The target was the DUF4268 domain-containing protein from a Flavobacteriales bacterium, and the binder was a minibinder of 64 residues.

Target sequence: MWSKEESRNRKMRFFTNFGIYMKKYIPEYGEKIRWVNYRTGVNDIKFKIECQKKISRVCIDIVHKDQSIREIFYEQFEEFKSILNQSMDEMVWIKKYRLDSGYYIARIYTELTGPSINSESDWGEIYCFIEKNLIALHEFWEVSQDIFRDLDN

Starting binder, the first current lead: MDELIRKAKAGEITAEELKEFLDKFDAGELASQKSKVPAFLLAFFSVGNFSDEQNAVLEEAGKN

Modelled complex:
């Protein structure tokens, strides 16, 4: 069993190394992409990476406080469900996802089960999973973000 | 790059070799190796059990 400090250091190394793994994706034009802290340009939409003992996830989080507003964004994502299903691994769609904090979000995610952040020999497989889904999500967002940005206004 | 990929799969990459690879990659000197660079990175990160010296190299590279 690892100490809290050891677990925090491992997670920091995991994401530092993931950033190095993703350096191969340098856009020819425009700003460098923050794969770990992805900037969607829409305050209420986050793309998140979650990695735990035997579960790693790539998530679209709709985080607005107001459930009615979260549902508007969620329904807009549903209009793109066919497109997302073509490029992403199988996704789970949850209108009302409870965070550990007790707050609710909407979450659309895909997950890899088995490989663990706690085993460094699993990191390559986890990185491959995250890479595939983040690249697909980035390409989707490049062509669709204005629709969501318009909803934010 | 084929030899580096073989060494990565075998867990034989030294911290010095890792640093040299990352320095060349960051300097754009591996642009002709587009398909080989991802293969190396995947192989390297799939073995695990990174030494303190390798971790120091990775941490420094991650600052860029």
């Amino acid at each position: 069993m690892w100490s809290k400090e050891e677990s925090r250091n491992r997670k920091m190394r995991f994401f530092t190394n993931f950033g190095i793994y993703m350096k191969k994706y340098i856009p020819e034009y425009g700003e460098k992409i923050r794969w770990v802290n992805y900037r969607t340009g829409v305050n209420d939409i986050k793309f998140k990476i979650e990695c735990q003992k035997k579960i790693s996830r790539v998530c679209i989080d709709i985080v607005h406080k107001d459930q009615s507003i979260r549902e508007i964004f969620y329904e807009q994502f549903e209009e793109f469900k066919s497109i997302l299903n073509q490029s992403m691994d199988e996704m789970v769609w949850i209108k009302k996802y409870r965070l550990d904090s007790g707050y609710y979000i909407a979450r659309i995610y895909t997950e890899l089960t088995g490989p663990s952040i706690n085993s460094e020999s699993d990191w390559g497989e986890i990185y491959c999973f995250i890479e595939k889904n983040l690249i697909a999500l980035h390409e989707f967002w490049e062509v669709s973000q204005d629709i969501f940005r318009d909803l934010d206004n | 790059m084929d030899e580096l990929i073989r060494k990565a799969k075998a867990g034989e990459i030294t911290a010095e070799e890792l640093k040299e690879f990352l320095d060349k990659f960051d300097a754009g000197e591996l642009a002709s190796q587009k398909s080989k660079v991802p293969a190396f990175l995947l192989a390297f990160f799939s073995v695990g059990n990174f030494s303190d010296e390798q971790n120091a190299v990775l941490e420094e590279a991650g600052k860029n």

Every structure and every gain, loss or null result described here was computed, and none was measured at the bench.

### Mutant 1: p.Leu58Asn

The first edit fell in helix 4 of the binder, where Leu58 rested its hydrophobic side chain against target residues Asn17 and Ile20. Asparagine is of similar size but polar.

In the p.Leu58Asn variant, the binder's predicted hold on the target was far weaker. The model did not settle on a trustworthy arrangement, so no new contacts could be read. A likely reason is that a polar amide was a poor partner for Ile20. The starting design remained the current lead.

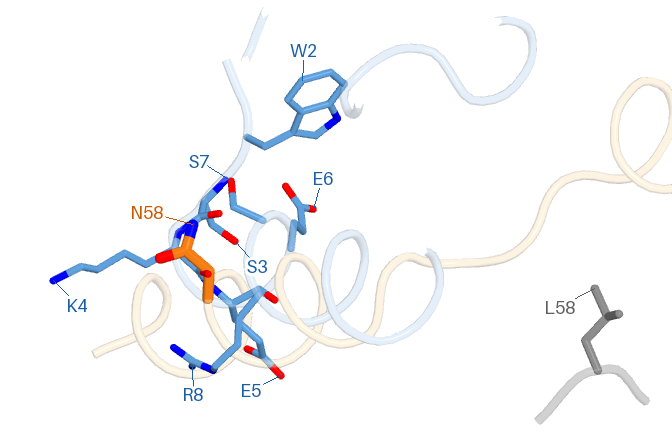
Close-up of p.Leu58Asn laid onto the earlier design's pose, with the old side chain gray, the new one orange and target residues Trp2 to Arg8 blue. Only one of the repeated predictions is pictured each time, with dashes for its possible hydrogen bonds; the description keeps to bonds found in a majority of the models.

### Mutant 2: p.Asp2Glu

Asp2 lay near the start of helix 1 and had no lasting contact with the target. The edit kept its negative charge and lengthened the side chain slightly.

The effect of p.Asp2Glu on predicted binding, judged against the current lead, was neutral. Glu2 also found no steady partner on the target, which probably explains the result. The edit was not carried forward.

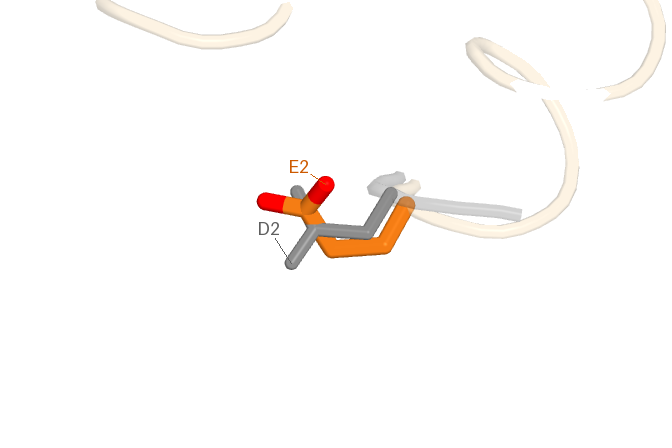
Close-up of p.Asp2Glu, with no target residue near enough to be drawn.

### Mutant 3: p.Leu41Asn

Leu41, in helix 3, sat against the aromatic side chain of target Tyr21. The edit put a polar amide in place of its hydrophobic side chain.

When p.Leu41Asn was introduced, the modelled complex with the target was far weaker. The pose was again too uncertain for the contacts of Asn41 to be described. The loss of a hydrophobic surface facing Tyr21 may account for the drop. The current lead was unchanged.

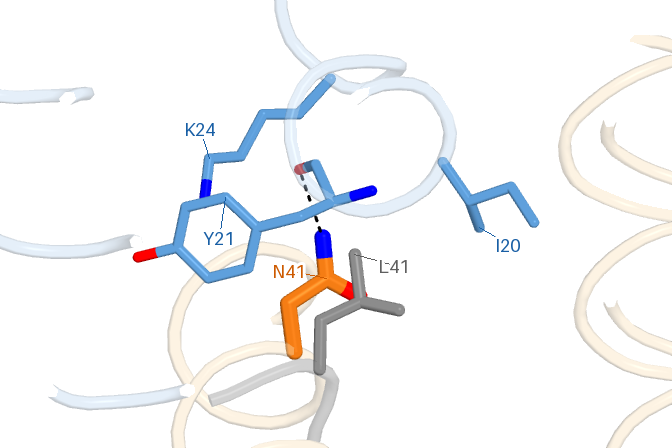
Close-up of p.Leu41Asn near target residues Ile20, Tyr21 and Lys24.

### Mutant 4: p.Leu41Tyr

The same leucine, still in contact with target Tyr21, was next exchanged for tyrosine, which is larger and aromatic and carries a hydroxyl group.

In the p.Leu41Tyr variant, the binder's hold on the target was expected to be far weaker. No reliable pose emerged, so any contacts made by Tyr41 remain unknown. The extra bulk, the hydroxyl or both may have been unwelcome here. The edit was dropped.

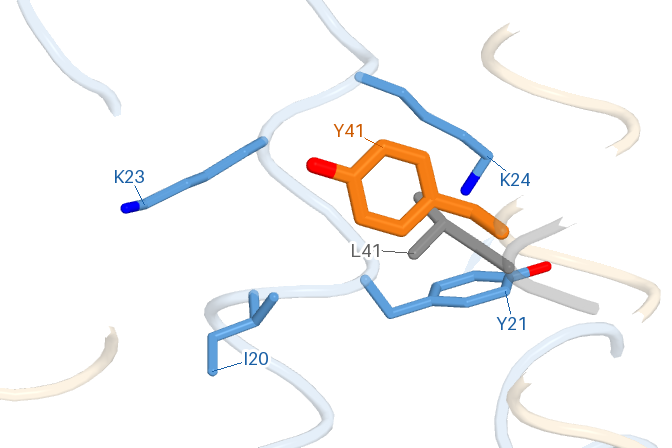
Close-up of p.Leu41Tyr near target residues Ile20, Tyr21, Lys23 and Lys24.

### Mutant 5: p.Ala61Ser with p.Gly62Ala

Two neighbouring edits were made together near the end of helix 4. The backbone of Ala61 hydrogen-bonded to target Lys23, while Gly62 made only slight contact with target Thr16 and Ile20.

The effect of p.Ala61Ser with p.Gly62Ala on predicted binding, judged against the current lead, was an improvement. Ser61 kept the backbone hydrogen bond and added another to Lys23, and Ala62 now lay against Ile20. Elsewhere, binder Phe50 lost its contacts with target Glu120 and Trp123. The added hydroxyl and methyl groups may both have helped, but this mutant could not separate them. It became the current lead.

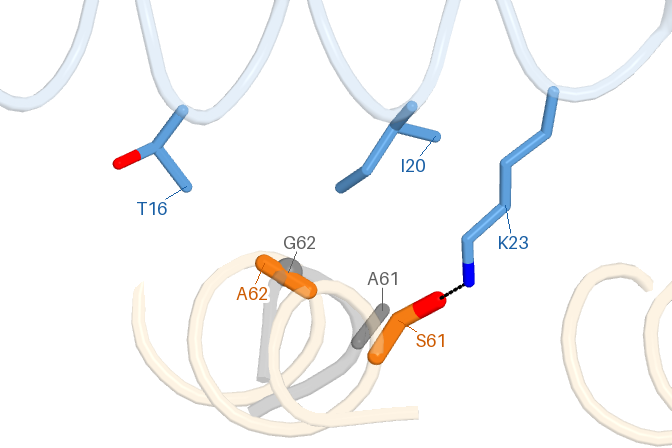
Close-up of p.Ala61Ser and p.Gly62Ala near target residues Thr16, Ile20 and Lys23.

### Mutant 6: p.Gly48Arg

Gly48 belonged to the loop after helix 3 and came only marginally within reach of target Glu120 and Ser121. The edit placed a long, positively charged side chain there.

When p.Gly48Arg was introduced, the complex with the target was predicted to be far weaker. No dependable pose was obtained, so there is no sign that Arg48 paired with the acidic Glu120. The likeliest difficulty was size, since glycine has no side chain to accommodate. The current lead stood.

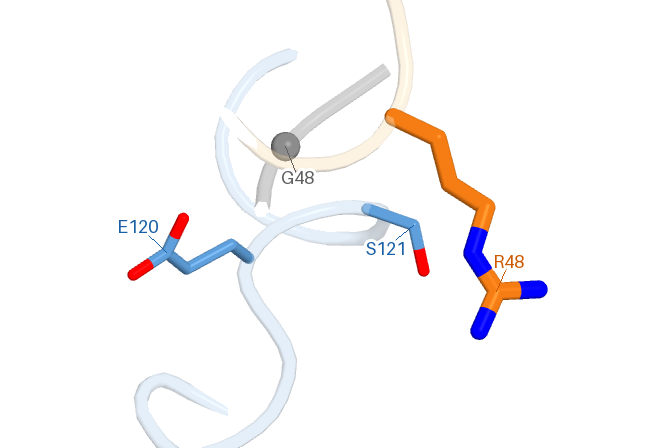
Close-up of p.Gly48Arg near target residues Glu120 and Ser121.

### Mutant 7: p.Phe25Leu with p.Phe45Leu

This mutant replaced two phenylalanines with leucine. Phe25, in helix 2, lay against target Lys23 and Lys24. Phe45, in helix 3, touched target Asn17, Ile20, Tyr21 and Tyr127, and its backbone hydrogen-bonded with the backbone of target Gly124.

In the p.Phe25Leu, p.Phe45Leu variant, the binder's modelled hold on the target was weaker. Leu25 touched Lys23 and target Ile26. Leu45 kept Asn17, Ile20 and Tyr21 but lost Tyr127 and the backbone bond to Gly124, and Ala62 lost Ile20. The smaller, non-aromatic Leu45 may have filled its site less well, though the pair left the blame unassigned. Neither edit was kept.

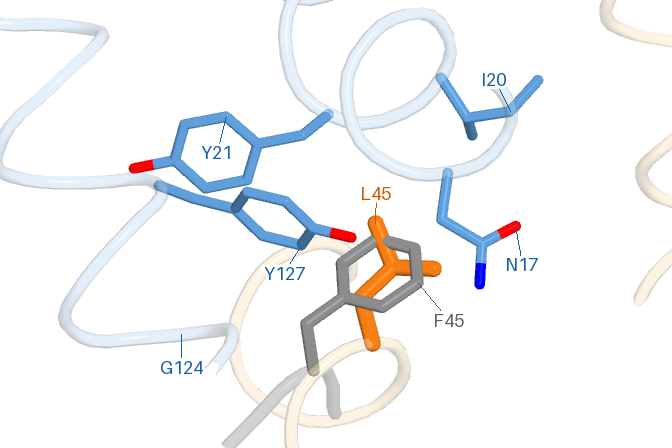
Close-up of p.Phe45Leu near target residues Asn17, Ile20, Tyr21, Gly124 and Tyr127.

### Mutant 8: p.Pro38Ser

Pro38, in helix 3, rested against target Lys24. Serine is smaller and brings a hydroxyl group.

The effect of p.Pro38Ser on binding, judged by prediction against the current lead, was an improvement. Ser38 hydrogen-bonded to Lys24, and the backbone of Phe50 regained its bond to Glu120. Two contacts disappeared: Leu42 with Tyr21, and Phe45 with Ile20. A polar side chain probably suited the charged lysine better than proline did. This mutant became the current lead.

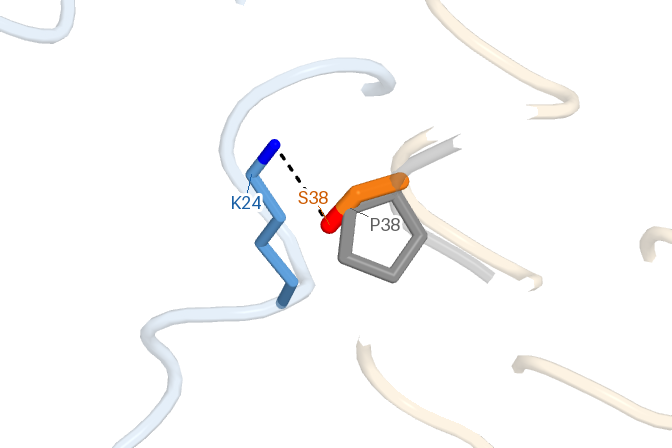
Close-up of p.Pro38Ser near target residue Lys24.

### Mutant 9: p.Phe25Leu

Here the edit at position 25 was made alone, on the new lead. Phe25 again touched target Lys23 and Lys24 from helix 2.

When p.Phe25Leu was introduced, the complex with the target was predicted to be tighter. Leu25 kept Lys23 but not Lys24. Phe45 recovered its contact with Ile20, while Phe50 lost its backbone bond to Glu120. The contacts do not clearly explain the gain, although the smaller leucine evidently sufficed against Lys23 in the model. This mutant became the current lead.

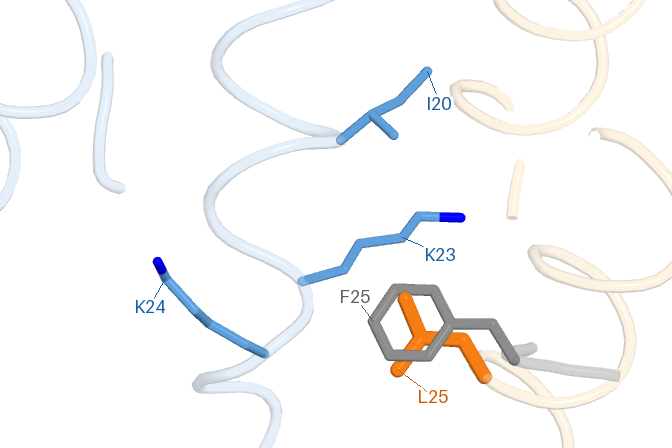
Close-up of p.Phe25Leu near target residues Ile20, Lys23 and Lys24.

### Mutant 10: p.Leu22Tyr

Leu22, in helix 2, made only a slight contact with target Ile20. Tyrosine offered a larger, aromatic side chain with a polar end.

In the p.Leu22Tyr variant, the binder's predicted hold on the target was far weaker. Tyr22 did reach Ile20 firmly, but Phe45 lost its own contact with that residue. The bulkier side chain may have gained its contact at the expense of its neighbours. The current lead was retained.

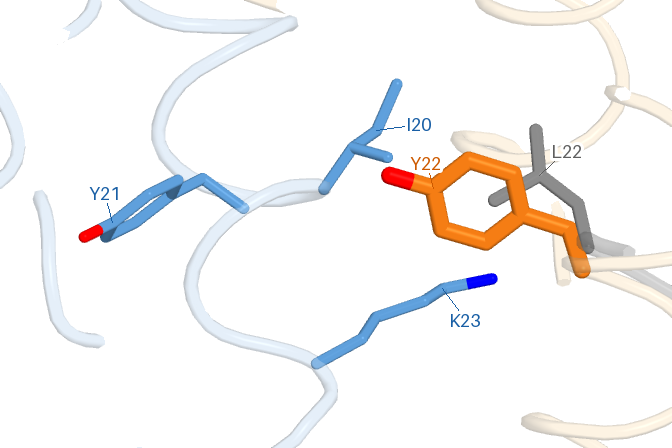
Close-up of p.Leu22Tyr near target residues Ile20, Tyr21 and Lys23.

### Mutant 11: p.Ser61Ala

This edit returned position 61 in helix 4 to alanine while leaving Ala62 in place. Ser61 held target Lys23 through a backbone hydrogen bond and one further hydrogen bond.

The effect of p.Ser61Ala on modelled binding, judged against the current lead, was neutral. Ala61 kept only the backbone bond, while Leu22 settled against Ile20 and Asp26 against Lys23. The serine hydroxyl therefore seemed to add little by itself in this context, perhaps because the backbone bond persisted without it. Ser61 stayed in the lead.

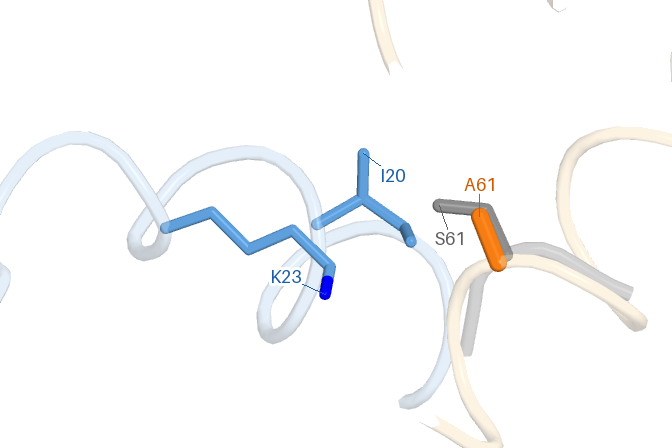
Close-up of p.Ser61Ala near target residues Ile20 and Lys23.

### Mutant 12: p.Gly48Tyr

The loop glycine, only just touching target Glu120 and Ser121, was now exchanged for a large aromatic residue without a charge.

When p.Gly48Tyr was introduced, the complex with the target was expected to be far weaker. Tyr48 lay against both Glu120 and Ser121, and binder Val37 gained Lys24. However, Leu42 lost Gly124, and the backbone of Asn49 lost its hydrogen bond to Glu120. As with arginine, a large side chain probably fitted this spot poorly. The edit was not adopted.

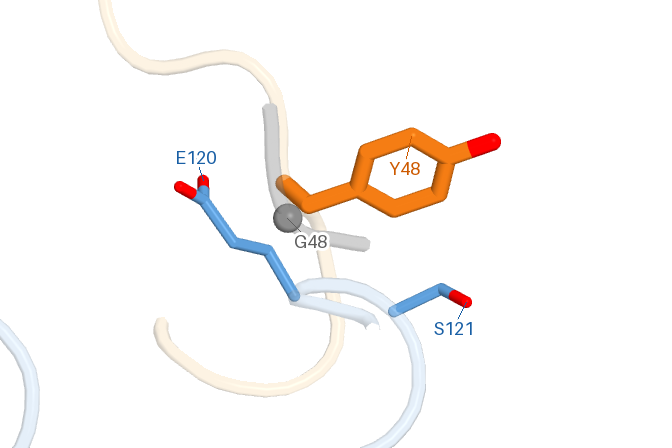
Close-up of p.Gly48Tyr near target residues Glu120 and Ser121.

### Mutant 13: p.Leu41Trp

Leu41 still faced target Tyr21 from helix 3. Tryptophan is mostly hydrophobic but much larger.

In the p.Leu41Trp variant, the binder's computed hold on the target was far weaker. Trp41 touched both Ile20 and Tyr21, and Leu25 and Val37 each gained Lys24, yet Phe45 lost Ile20. Size is the probable obstacle, as the additional contacts brought no predicted benefit. The current lead was unchanged.

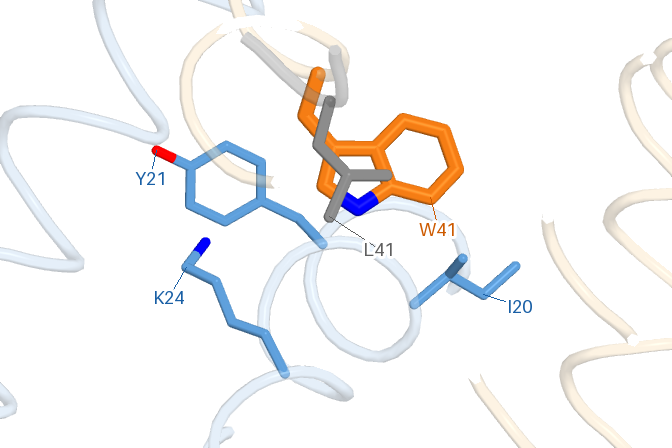
Close-up of p.Leu41Trp near target residues Ile20, Tyr21 and Lys24.

### Mutant 14: p.Leu25Asp

Leu25, in helix 2, lay against target Lys23. The edit substituted a negative charge, nominally a match for the positive lysine.

The effect of p.Leu25Asp on predicted binding, judged against the current lead, was a reduction. Asp25 formed no lasting contact. Phe50 recovered its contacts with Glu120 and Trp123, but Phe45 lost Ile20. The hydrophobic contact was probably worth more than a charge that never engaged Lys23. Leu25 was kept.

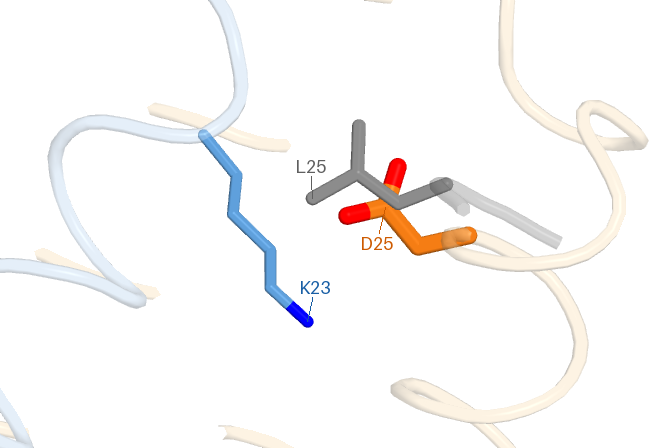
Close-up of p.Leu25Asp near target residue Lys23.

### Mutant 15: p.Asn49Leu

Asn49, in the loop after helix 3, hydrogen-bonded to target Glu120 through its backbone. The edit replaced its polar side chain with a hydrophobic one.

When p.Asn49Leu was introduced, the modelled complex with the target was weaker. The backbone of Leu49 kept the bond to Glu120, so the contacts do not explain the loss. The edit was discarded.

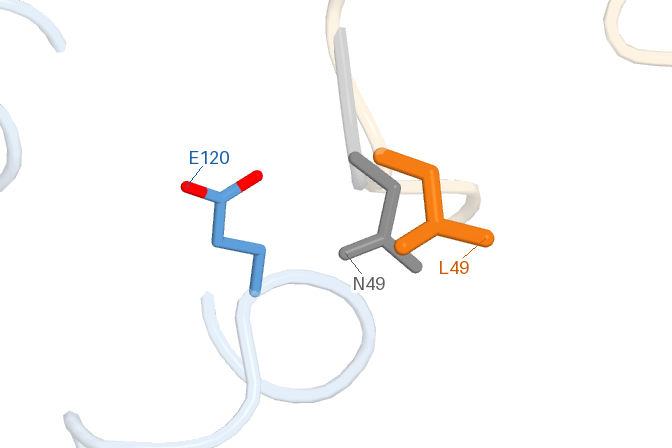
Close-up of p.Asn49Leu near target residue Glu120.

### Mutant 16: p.Leu41Phe

At position 41, in contact with target Tyr21, leucine was replaced by phenylalanine, an aromatic residue smaller than tryptophan and without tyrosine's hydroxyl.

In the p.Leu41Phe variant, the binder's hold on the target was predicted to be weaker, though the drop was less severe than with the other edits at this position. Phe41 touched Ile20 and Tyr21, and Val37 gained Lys24, but Phe45 again lost Ile20. Even this moderate increase in size seemed unhelpful. Leu41 remained.

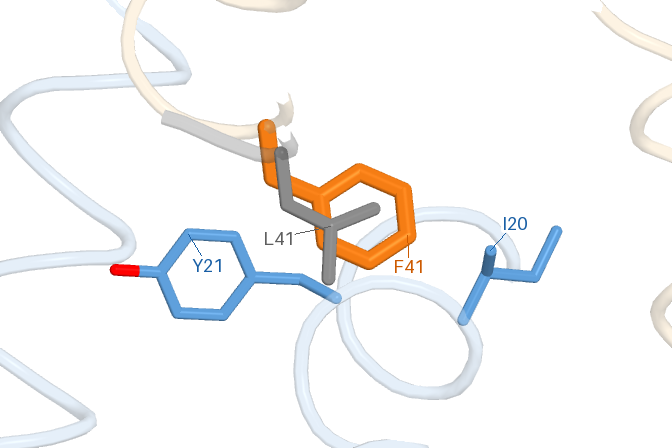
Close-up of p.Leu41Phe near target residues Ile20 and Tyr21.

### Mutant 17: p.Lys24Arg

The binder's own Lys24, in helix 2, had no steady contact with the target. Arginine preserved its positive charge.

The effect of p.Lys24Arg on binding, judged by prediction against the current lead, was neutral. Arg24 also made no steady contact, which fits a position away from the working surface. The lead was not replaced.

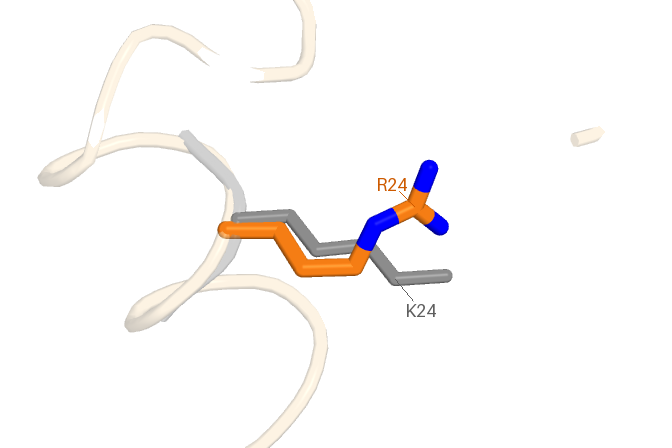
Close-up of p.Lys24Arg, with no target residue near enough to be drawn.

### Mutant 18: p.Ser46Lys

Ser46, in helix 3, made slight contact with target Ser121, Gly124 and Glu125. The edit introduced a long, positively charged side chain.

When p.Ser46Lys was introduced, the complex with the target was predicted to be weaker. Lys46 lay against Gly124 but formed no salt bridge with the acidic Glu125. The small serine probably suited this close approach better. The current lead was retained.

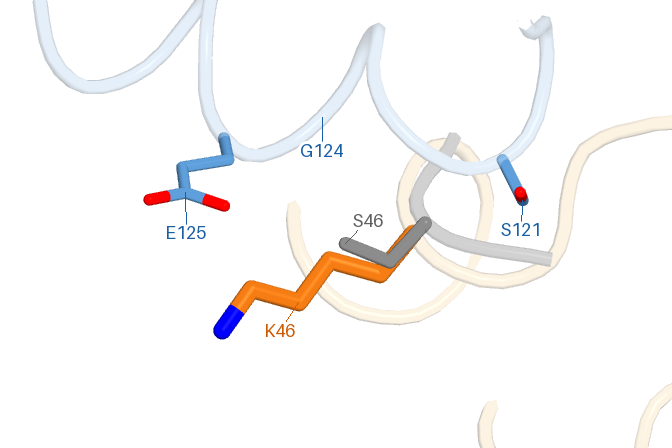
Close-up of p.Ser46Lys near target residues Ser121, Gly124 and Glu125.

### The final design

The overall best was the mutant that introduced p.Phe25Leu alone. It also carried p.Pro38Ser, p.Ala61Ser and p.Gly62Ala, and was predicted to bind far better than the starting design.

Final binder sequence: MDELIRKAKAGEITAEELKEFLDKLDAGELASQKSKVSAFLLAFFSVGNFSDEQNAVLEESAKN

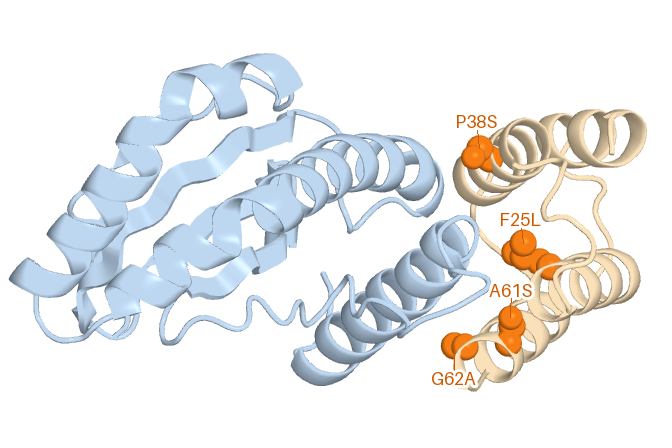
The whole final complex, with the target pale blue, the binder pale orange and the side chains that differ from the start shown as orange spheres.

### What this target wants from a binder

The predictions favored a hydrophobic core on helices 3 and 4 of the binder, facing target Ile20 and Tyr21. Position 41 wanted leucine: asparagine, tyrosine, tryptophan and phenylalanine all did worse. Position 58 favored leucine over asparagine. Phenylalanine at 45 appeared valuable, but its replacement was tested only alongside p.Phe25Leu, which later helped when made alone on a newer lead.

Around target Lys23 and Lys24, the predictions favored leucine at 25, over both phenylalanine and aspartate, and serine at 38. Asp26 formed a salt bridge with Lys23 but was never varied. The paired edits at 61 and 62 helped together; serine at 61 later proved dispensable, and alanine at 62 was never tested alone.

Near target Glu120 and Gly124, small residues were preferred: glycine at 48 and serine at 46. Asparagine at 49 was better than leucine, for reasons the contacts did not show. The main things to avoid were bulk at 22, 41 and 48, polar replacements for the leucines at 41 and 58, and charges added merely because an opposite charge lay nearby. More contacts did not reliably mean stronger predicted binding.